# Fitting a nanobody to a cyclophilin-like domain

The target, a bacterial cyclophilin TM1367-like domain-containing protein, poses a problem of mixed chemistry. Its site sets aromatic rings beside small polar side chains, an acidic group and exposed backbone. A binder must cover the hydrophobic surface without leaving polar groups buried and unpaired.

Target sequence: MRITITWPSGEAAAELRDTPSSRAVWDALPIESRAQTWGDEVYFDIGVDLELEPDAADVVDAGAVCYWPPGSALAIPFGPTPVSHGDECRLASAANVLGALDGDATALATLSSGDVIRVARAG

Starting nanobody: QVQLVESGGGLVQAGGSLRLSCAASGSTSDIYPYGWYRQAPGKERELVAAIFLKFNYTYYADSVKGRFTISRDNAKNTVYLQMNSLKPEDTAVYYCAAGPFGSRSEYWGQGTQVTVSS

Co-folded model of the target and the binder:
């Protein structure tokens, strides 16, 4: 399942794994939301309520596309957050890892808090 | 613009309690997460607690979990940090912060000193 993510100053593509959370998010696309930042992480509410999966994690690779249940949100770190130790990408709590961005996740650094963000099926 | 004013710091014996207050003014209500950082001498500033009002979610650092509680009084536009079972290692300047944490857009108070004596 391939998706596109767009914001005023950039865009990225991602591949989603075949998981219950990924399918639920895929079925809800397209989504438009307002993004916020938390250190080197972008997150935004998607209005989809899902439970944690058995392989949920709070430390992930840069560019991981995650679903964070407390906010019904997608969360995509691209570097350290306020709770990271060193250079790790650490979320506020465990999240379902849905997939990963193509290429260099630091493209997200161009996003400003409050930007409109869109997620759509790539085809 | 957001302006933050901390109060409630002071000297307290180990095992005691203290409540910090952070009065917010300006265009603040429910747009930003609020939090408390602390910085001890010679150490880096660390996030100890945050409240994400939009999601009704609270974060606590492991070192304070179970002892500290962050809360907000919407009517007074004030964020609190209730600190119980205080330890000497909790000695630090405590800063209230609001906004996109870890960004240049973050708002900060001037800090309030908390000193825990043994």
């Amino acid at each position: 399942m391939r998706i596109t993510i767009t914001w005023p100053s950039g865009e990225a593509a991602a591949e989603l794994r075949d998981t219950p959370s990924s399918r639920a998010v895929w079925d809800a696309l397209p989504i438009e939301s307002r993004a916020q930042t938390w250190g080197d992480e972008v997150y935004f509410d998607i209005g989809v309520d899902l439970e944690l999966e058995p392989d949920a994690a709070d430390v992930v690779d840069a560019g991981a596309v995650c679903y964070w249940p407390p906010g019904s949100a997608l969360a995509i770190p691209f570097g350290p957050t306020p709770v990271s130790h060193g250079d790790e990408c650490r979320l506020a709590s465990a999240a379902n890892v849905l997939g990963a961005l193509d290429g260099d996740a630091t493209a997200l650094a161009t996003l400003s808090s409050g930007d409109v963000i869109r997620v759509a099926r790539a085809g | 613009q957001v302006q933050l004013v901390e109060s409630g710091g002071g000297l307290v014996q180990a095992g005691g309690s203290l409540r910090l207050s952070c009065a917010a003014s300006g265009s603040t209500s429910d747009i930003y997460p609020y939090g408390w950082y602390r910085q001890a001498p010679g150490k880096e500033r660390e996030l100890v607690a945050a409240i994400f009002l939009k999601f009704n979610y609270t974060y606590y650092a492991d070192s304070v979990k179970g002892r500290f509680t962050i809360s907000r009084d919407n009517a007074k536009n004030t964020v609190y940090l209730q600190m119980n079972s205080l330890k000497p290692e909790d000695t630090a300047v405590y800063y209230c912060a609001a906004g996109p944490f870890g960004s240049r857009s973050e708002y900060w108070g001037q800090g309030t000193q908390v000193t825990v004596s043994s």

Residues are numbered sequentially along each chain, without an antibody numbering scheme. All structures and outcomes here are model predictions, untested by experiment.

At the outset, the binder's CDR2 loop rests Phe52 on the target's Trp38, Phe55 on Tyr43, Trp68 and Gly71, Tyr57 on Trp68 and Pro70, and Tyr59 on Val83. In CDR3, Pro100 meets the target's Ser113, and Phe101 meets Trp38 and Pro82. Each round makes replacements in the best design so far, called the parent sequence.

## Round 1. F52Y and P100N

Seemingly, the F52Y/P100N variant's predicted affinity is far lower than that of the parent sequence. Both replacements put polar groups where nonpolar side chains meet the target, at Trp38 and Ser113 respectively. The variant has no reliably modelled binding position, so its contacts cannot show which is responsible. Both are discarded.

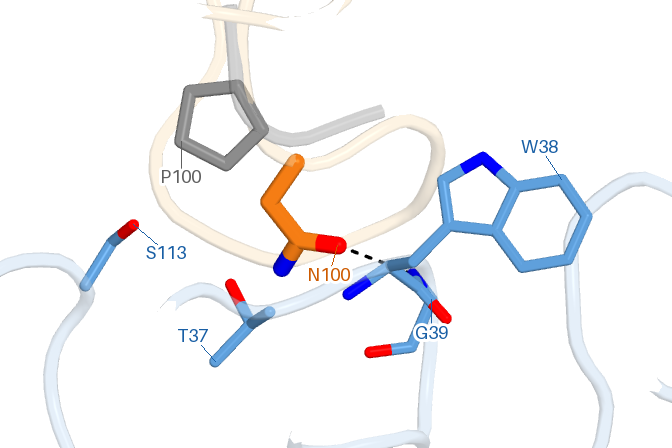
P100N is shown near the target's Thr37, Trp38, Gly39 and Ser113, with the old side chain gray, the new one orange and target residues blue. In every panel, a dashed line is a polar contact in that particular model; the text counts only contacts that most of the models share.

## Round 2. F55N and Y57H

For F55N with Y57H, the consequence is that predicted binding worsens. The binder's Asn55 gives up the phenylalanine's contacts to touch the target's Pro70 and hydrogen-bond to its backbone. His57 still lies against Trp68 and Pro70, but trades the tyrosine's hydrogen bond to the Ala92 backbone for one to Ser93. The new polar contacts may not repay the lost aromatic surface, though the two effects cannot be separated. Neither replacement is kept.

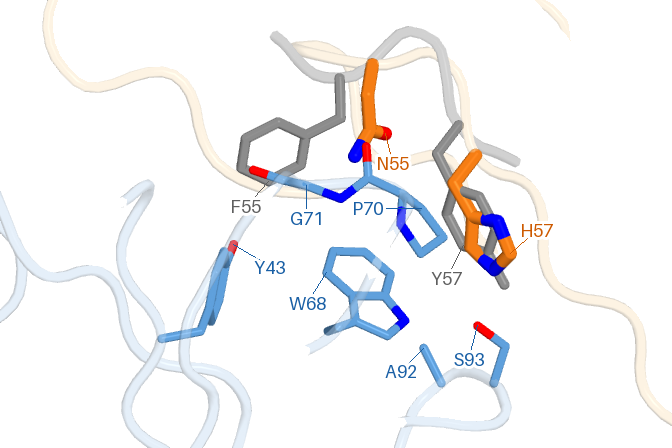
F55N and Y57H are shown among the target's Tyr43, Trp68, Pro70, Gly71, Ala92 and Ser93.

## Round 3. F52Y and K54R

With F52Y and K54R applied, modelled binding is greatly reduced. In the parent sequence, Phe52 lies on the target's Trp38 and Lys54 only grazes Asp45. The variant cannot be placed with confidence and is set aside. F52Y now features in both large losses, which casts suspicion on its added hydroxyl.

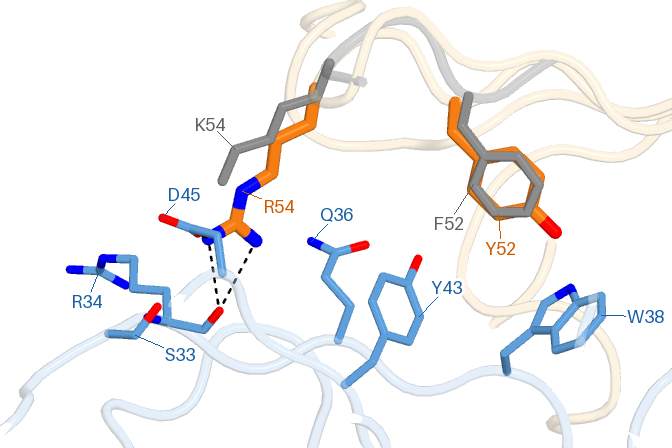
F52Y and K54R are shown with the target's Arg34, Gln36, Trp38, Tyr43 and Asp45.

## Round 4. K54R

The predicted outcome of K54R alone is no real change in binding. The binder's arginine forms a salt bridge with the target's Asp45 and a hydrogen bond to the Arg34 backbone. Such pairings may earn little because they displace water from well-solvated groups. Lys54 stays, and the result points to F52Y as the cause of the previous loss.

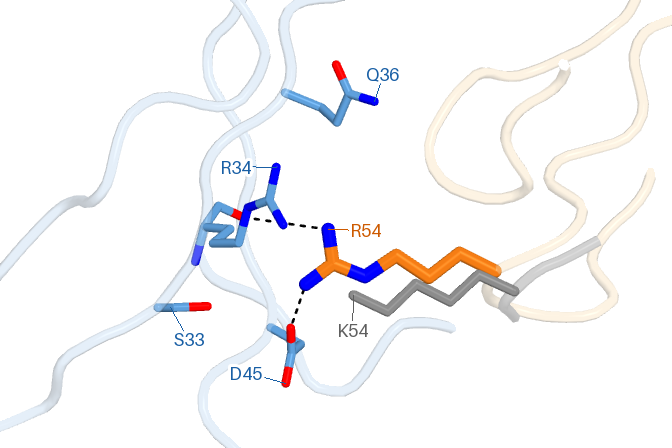
K54R is shown beside the target's Ser33, Arg34, Gln36 and Asp45.

## Round 5. Y57M

The Y57M variant's computed affinity is lower than that of the parent sequence. The binder's methionine still reaches the target's Trp68 and Pro70 and touches Ala92, but cannot hydrogen-bond to that residue's backbone as the tyrosine does. A flexible chain is probably also a poorer match than a flat ring for tryptophan and proline. Tyr57 is retained.

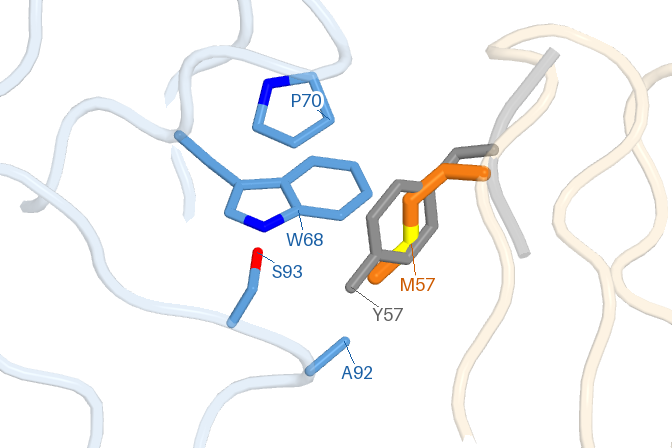
Y57M is shown with the target's Trp68, Pro70, Ala92 and Ser93.

## Round 6. Y57N

For Y57N, the consequence is that predicted binding worsens sharply. No dependable complex emerges, and the replacement is dropped. Asparagine is short and polar, so it plausibly forfeits the cover over the target's Trp68 and Pro70 that even methionine supplies.

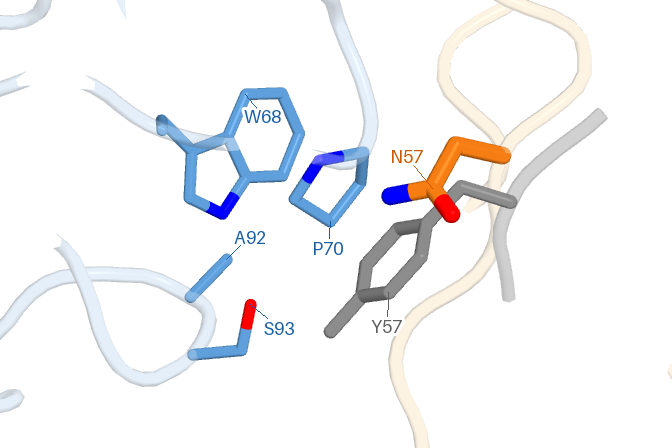
Y57N is shown near the target's Trp68, Pro70, Ala92 and Ser93.

## Round 7. P33I and F55A

With P33I and F55A applied, modelled binding is greatly enhanced. In CDR1, where the binder's Pro33 only brushes the target's Tyr43, Ile33 settles against Trp38. Ala55 keeps just the Trp68 contact of the former phenylalanine. Meanwhile the binder's Phe52 gains the target's Trp68 and Ala92, and Tyr57 gains Ser93.

Isoleucine may supply useful hydrophobic surface while alanine lets CDR2 seat more closely, but neither is tested alone. Both enter the parent sequence.

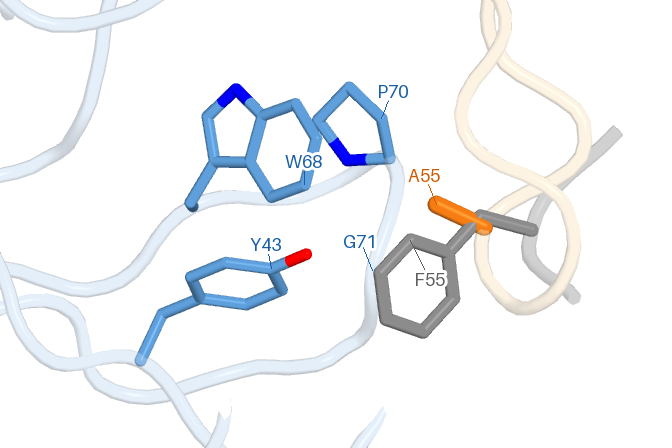
F55A is shown with the target's Tyr43, Trp68, Pro70 and Gly71.

## Round 8. T58P and G99D

The predicted outcome of T58P with G99D is a gain in binding. Neither binder position touches the target consistently, before or after. Elsewhere, the binder's Tyr32 now lies against the target's Thr37 and hydrogen-bonds to its side chain and backbone. Tyr57 loses its bond to Ala92 and its contact with Ser93, and Leu47 leaves the target's Trp38.

Introducing proline and removing glycine both restrict the backbone, so an indirect effect on loop shape is plausible. The pair is carried forward.

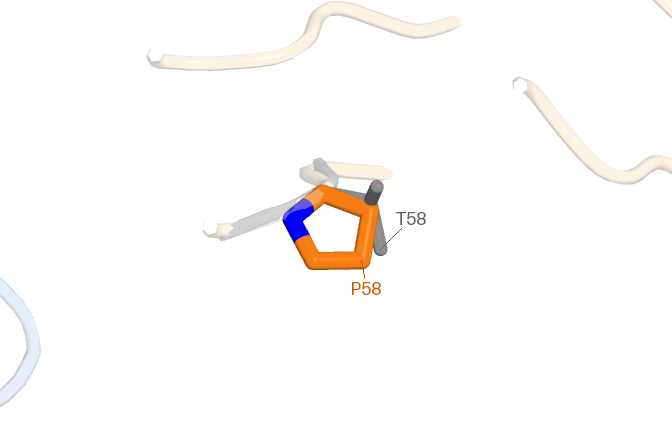
T58P is shown with no target residue close enough to be drawn.

## Round 9. Y32V and F52V

The Y32V/F52V variant's computed affinity is far lower than that of the parent sequence. By now the binder's Tyr32 lies along the target's Gln36, Thr37 and Ser113, while Phe52 is surrounded by Trp38, Tyr43, Trp68 and Ala92. Valine probably lacks the reach for either role, and its side chain cannot hydrogen-bond. The variant's placement is uncertain, the blame cannot be divided, and both rings stay.

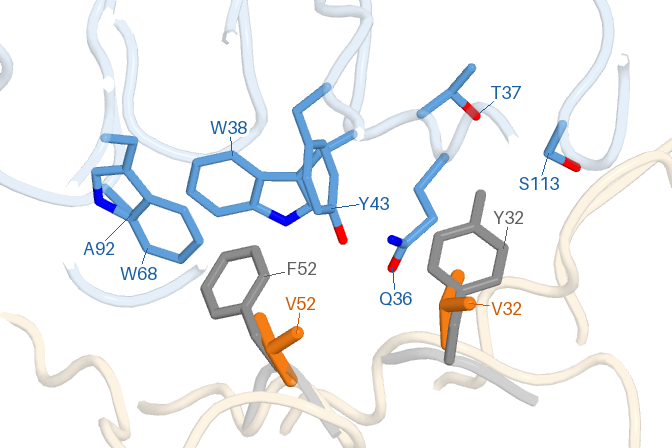
Y32V and F52V are laid onto the parent's pose, with the target's Gln36, Thr37, Trp38, Tyr43, Trp68, Ala92 and Ser113.

## Round 10. Y32N and F52H

For Y32N with F52H, the consequence is that predicted binding worsens greatly. Again no trustworthy complex results, and the pair is rejected. Asparagine can hydrogen-bond but may be too short to bridge the target's Thr37 and Ser113. Histidine keeps a ring at binder position 52 but would bring polar nitrogens into the target's aromatic cluster. Either could account for the loss.

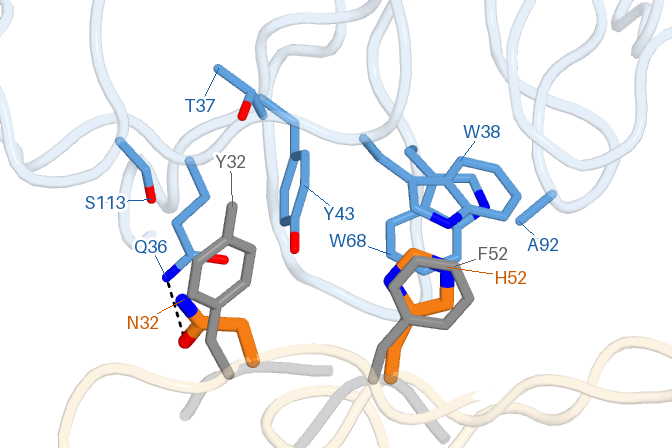
Y32N and F52H are shown near the target's Gln36, Thr37, Trp38, Tyr43, Trp68, Ala92 and Ser113.

## Round 11. F52L

With F52L applied, modelled binding is reduced. The binder's leucine holds the target's Trp38 and Trp68 but loses Tyr43 and Ala92. New contacts, including the binder's Leu47 with the target's Trp38 and Pro82, do not compensate. Hydrophobicity alone seems insufficient: the cluster appears to suit a full, nonpolar ring, and Phe52 remains.

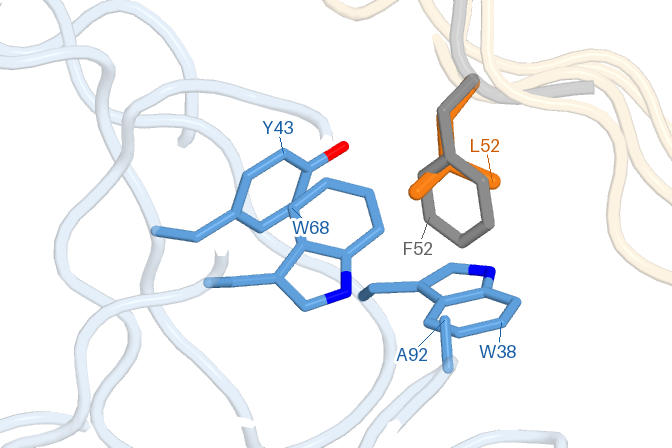
F52L is shown among the target's Trp38, Tyr43, Trp68 and Ala92.

## Round 12. P100A

The predicted outcome of P100A is a gain in binding. Proline and alanine both hydrogen-bond through their backbone to the target's Ser113, and the only other change is that the binder's Tyr32 no longer presses against Thr37. These contacts do not explain the gain, although removing the proline ring may let CDR3 relax. Ala100 joins the parent sequence.

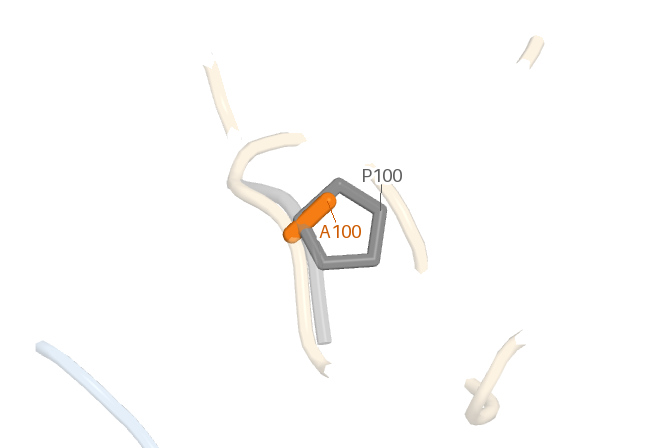
P100A is shown with no target residue near enough to appear.

## Round 13. F101L and R104K

The F101L/R104K variant's computed affinity is about the same as that of the parent sequence. The binder's Phe101, having shifted since the start, lies across the target's Arg34, Gln36, Ser113 and Gly114, whereas leucine keeps only Ser113. Lys104 loses the arginine's hydrogen bond to Ser112, and the binder's Tyr32 regains close contact with Thr37. These CDR3 side chains seem to contribute less than their contacts suggest. The parent sequence stands.

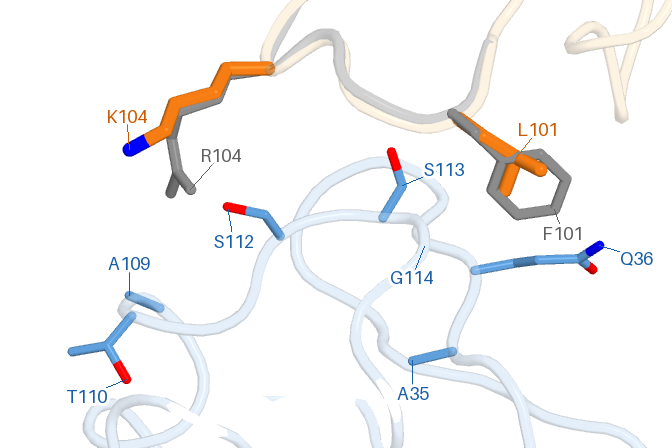
F101L and R104K are shown with the target's Gln36, Ser112, Ser113 and Gly114.

## Round 14. A55S and P58K

For A55S with P58K, the consequence is that predicted binding holds. Where the binder's alanine rests on the target's Trp68, serine only skims Trp68, Pro70 and Gly71. Lys58, like the proline, makes no lasting contact. Position 55 apparently tolerates a small polar group, and Pro58 may be dispensable. Neither replacement is adopted.

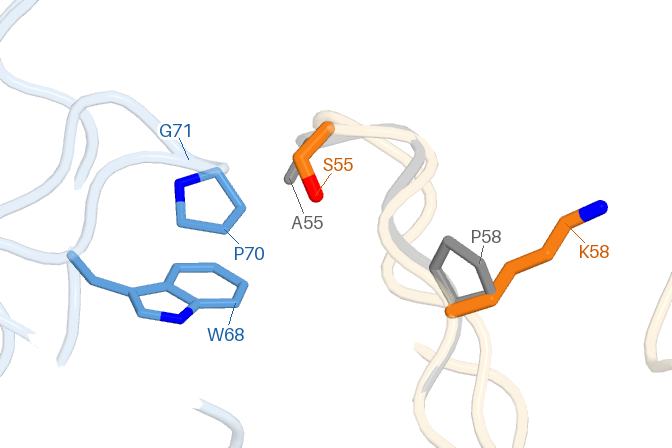
A55S and P58K are shown with the target's Trp68, Pro70 and Gly71.

## Round 15. K54L and Y57W

With K54L and Y57W applied, modelled binding is maintained. The binder's Lys54, by now in a salt bridge with the target's Asp45, gives way to a leucine lying against Tyr43, Asp45 and Gly71. Trp57 covers Trp68, Pro70 and Ser93, as the parent's tyrosine does, and adds Ala92. The extra packing may offset the lost charge pair, or both changes may be neutral. The parent sequence is unchanged.

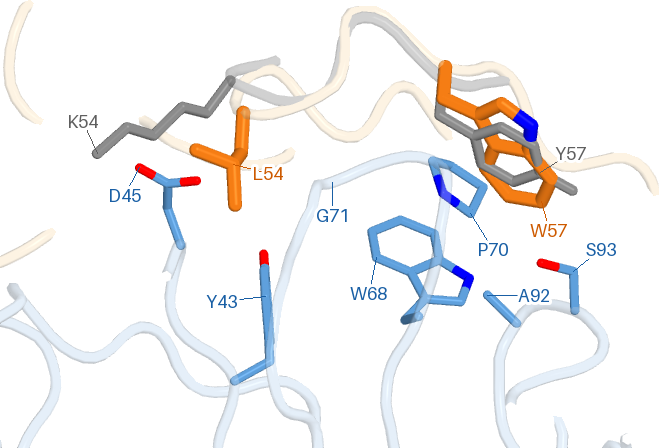
K54L and Y57W are shown with the target's Tyr43, Asp45, Trp68, Pro70, Gly71, Ala92 and Ser93.

## What the target asks of a binder

The best design comes from round 12 and carries P33I, F55A, T58P, G99D and P100A. Its interface is confidently modelled, and its predicted binding is far better than that of the starting nanobody.

Final sequence: QVQLVESGGGLVQAGGSLRLSCAASGSTSDIYIYGWYRQAPGKERELVAAIFLKANYPYYADSVKGRFTISRDNAKNTVYLQMNSLKPEDTAVYYCAADAFGSRSEYWGQGTQVTVSS

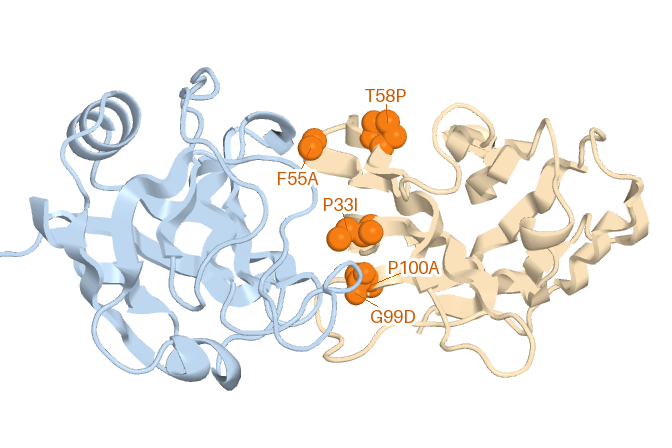
The final complex has the target in pale blue and the binder in pale orange, with side chains that differ from the start as orange spheres.

The predictions favor a hydrophobic core against the target's Trp38, Tyr43 and Trp68. The binder's Phe52 is its centre, with Ile33 alongside and a small residue at 55, the latter two supported only as a pair. Position 57 prefers a large aromatic side chain, tyrosine or apparently tryptophan, over the target's Trp68 and Pro70.

Along the polar edge, the models favor keeping the binder's Tyr32 hydrogen-bonded to the target's Thr37, although it is never varied alone. They also favor alanine over proline at binder position 100, where the CDR3 backbone bonds to the target's Ser113. Asp99 and Pro58 help as a pair without touching the target, while positions 54, 101 and 104 tolerate the alternatives tried.

What the predictions argue against is shrinking Phe52 or making it more polar, giving up the large ring at 57, and counting on an added salt bridge or hydrogen bond to improve binding by itself.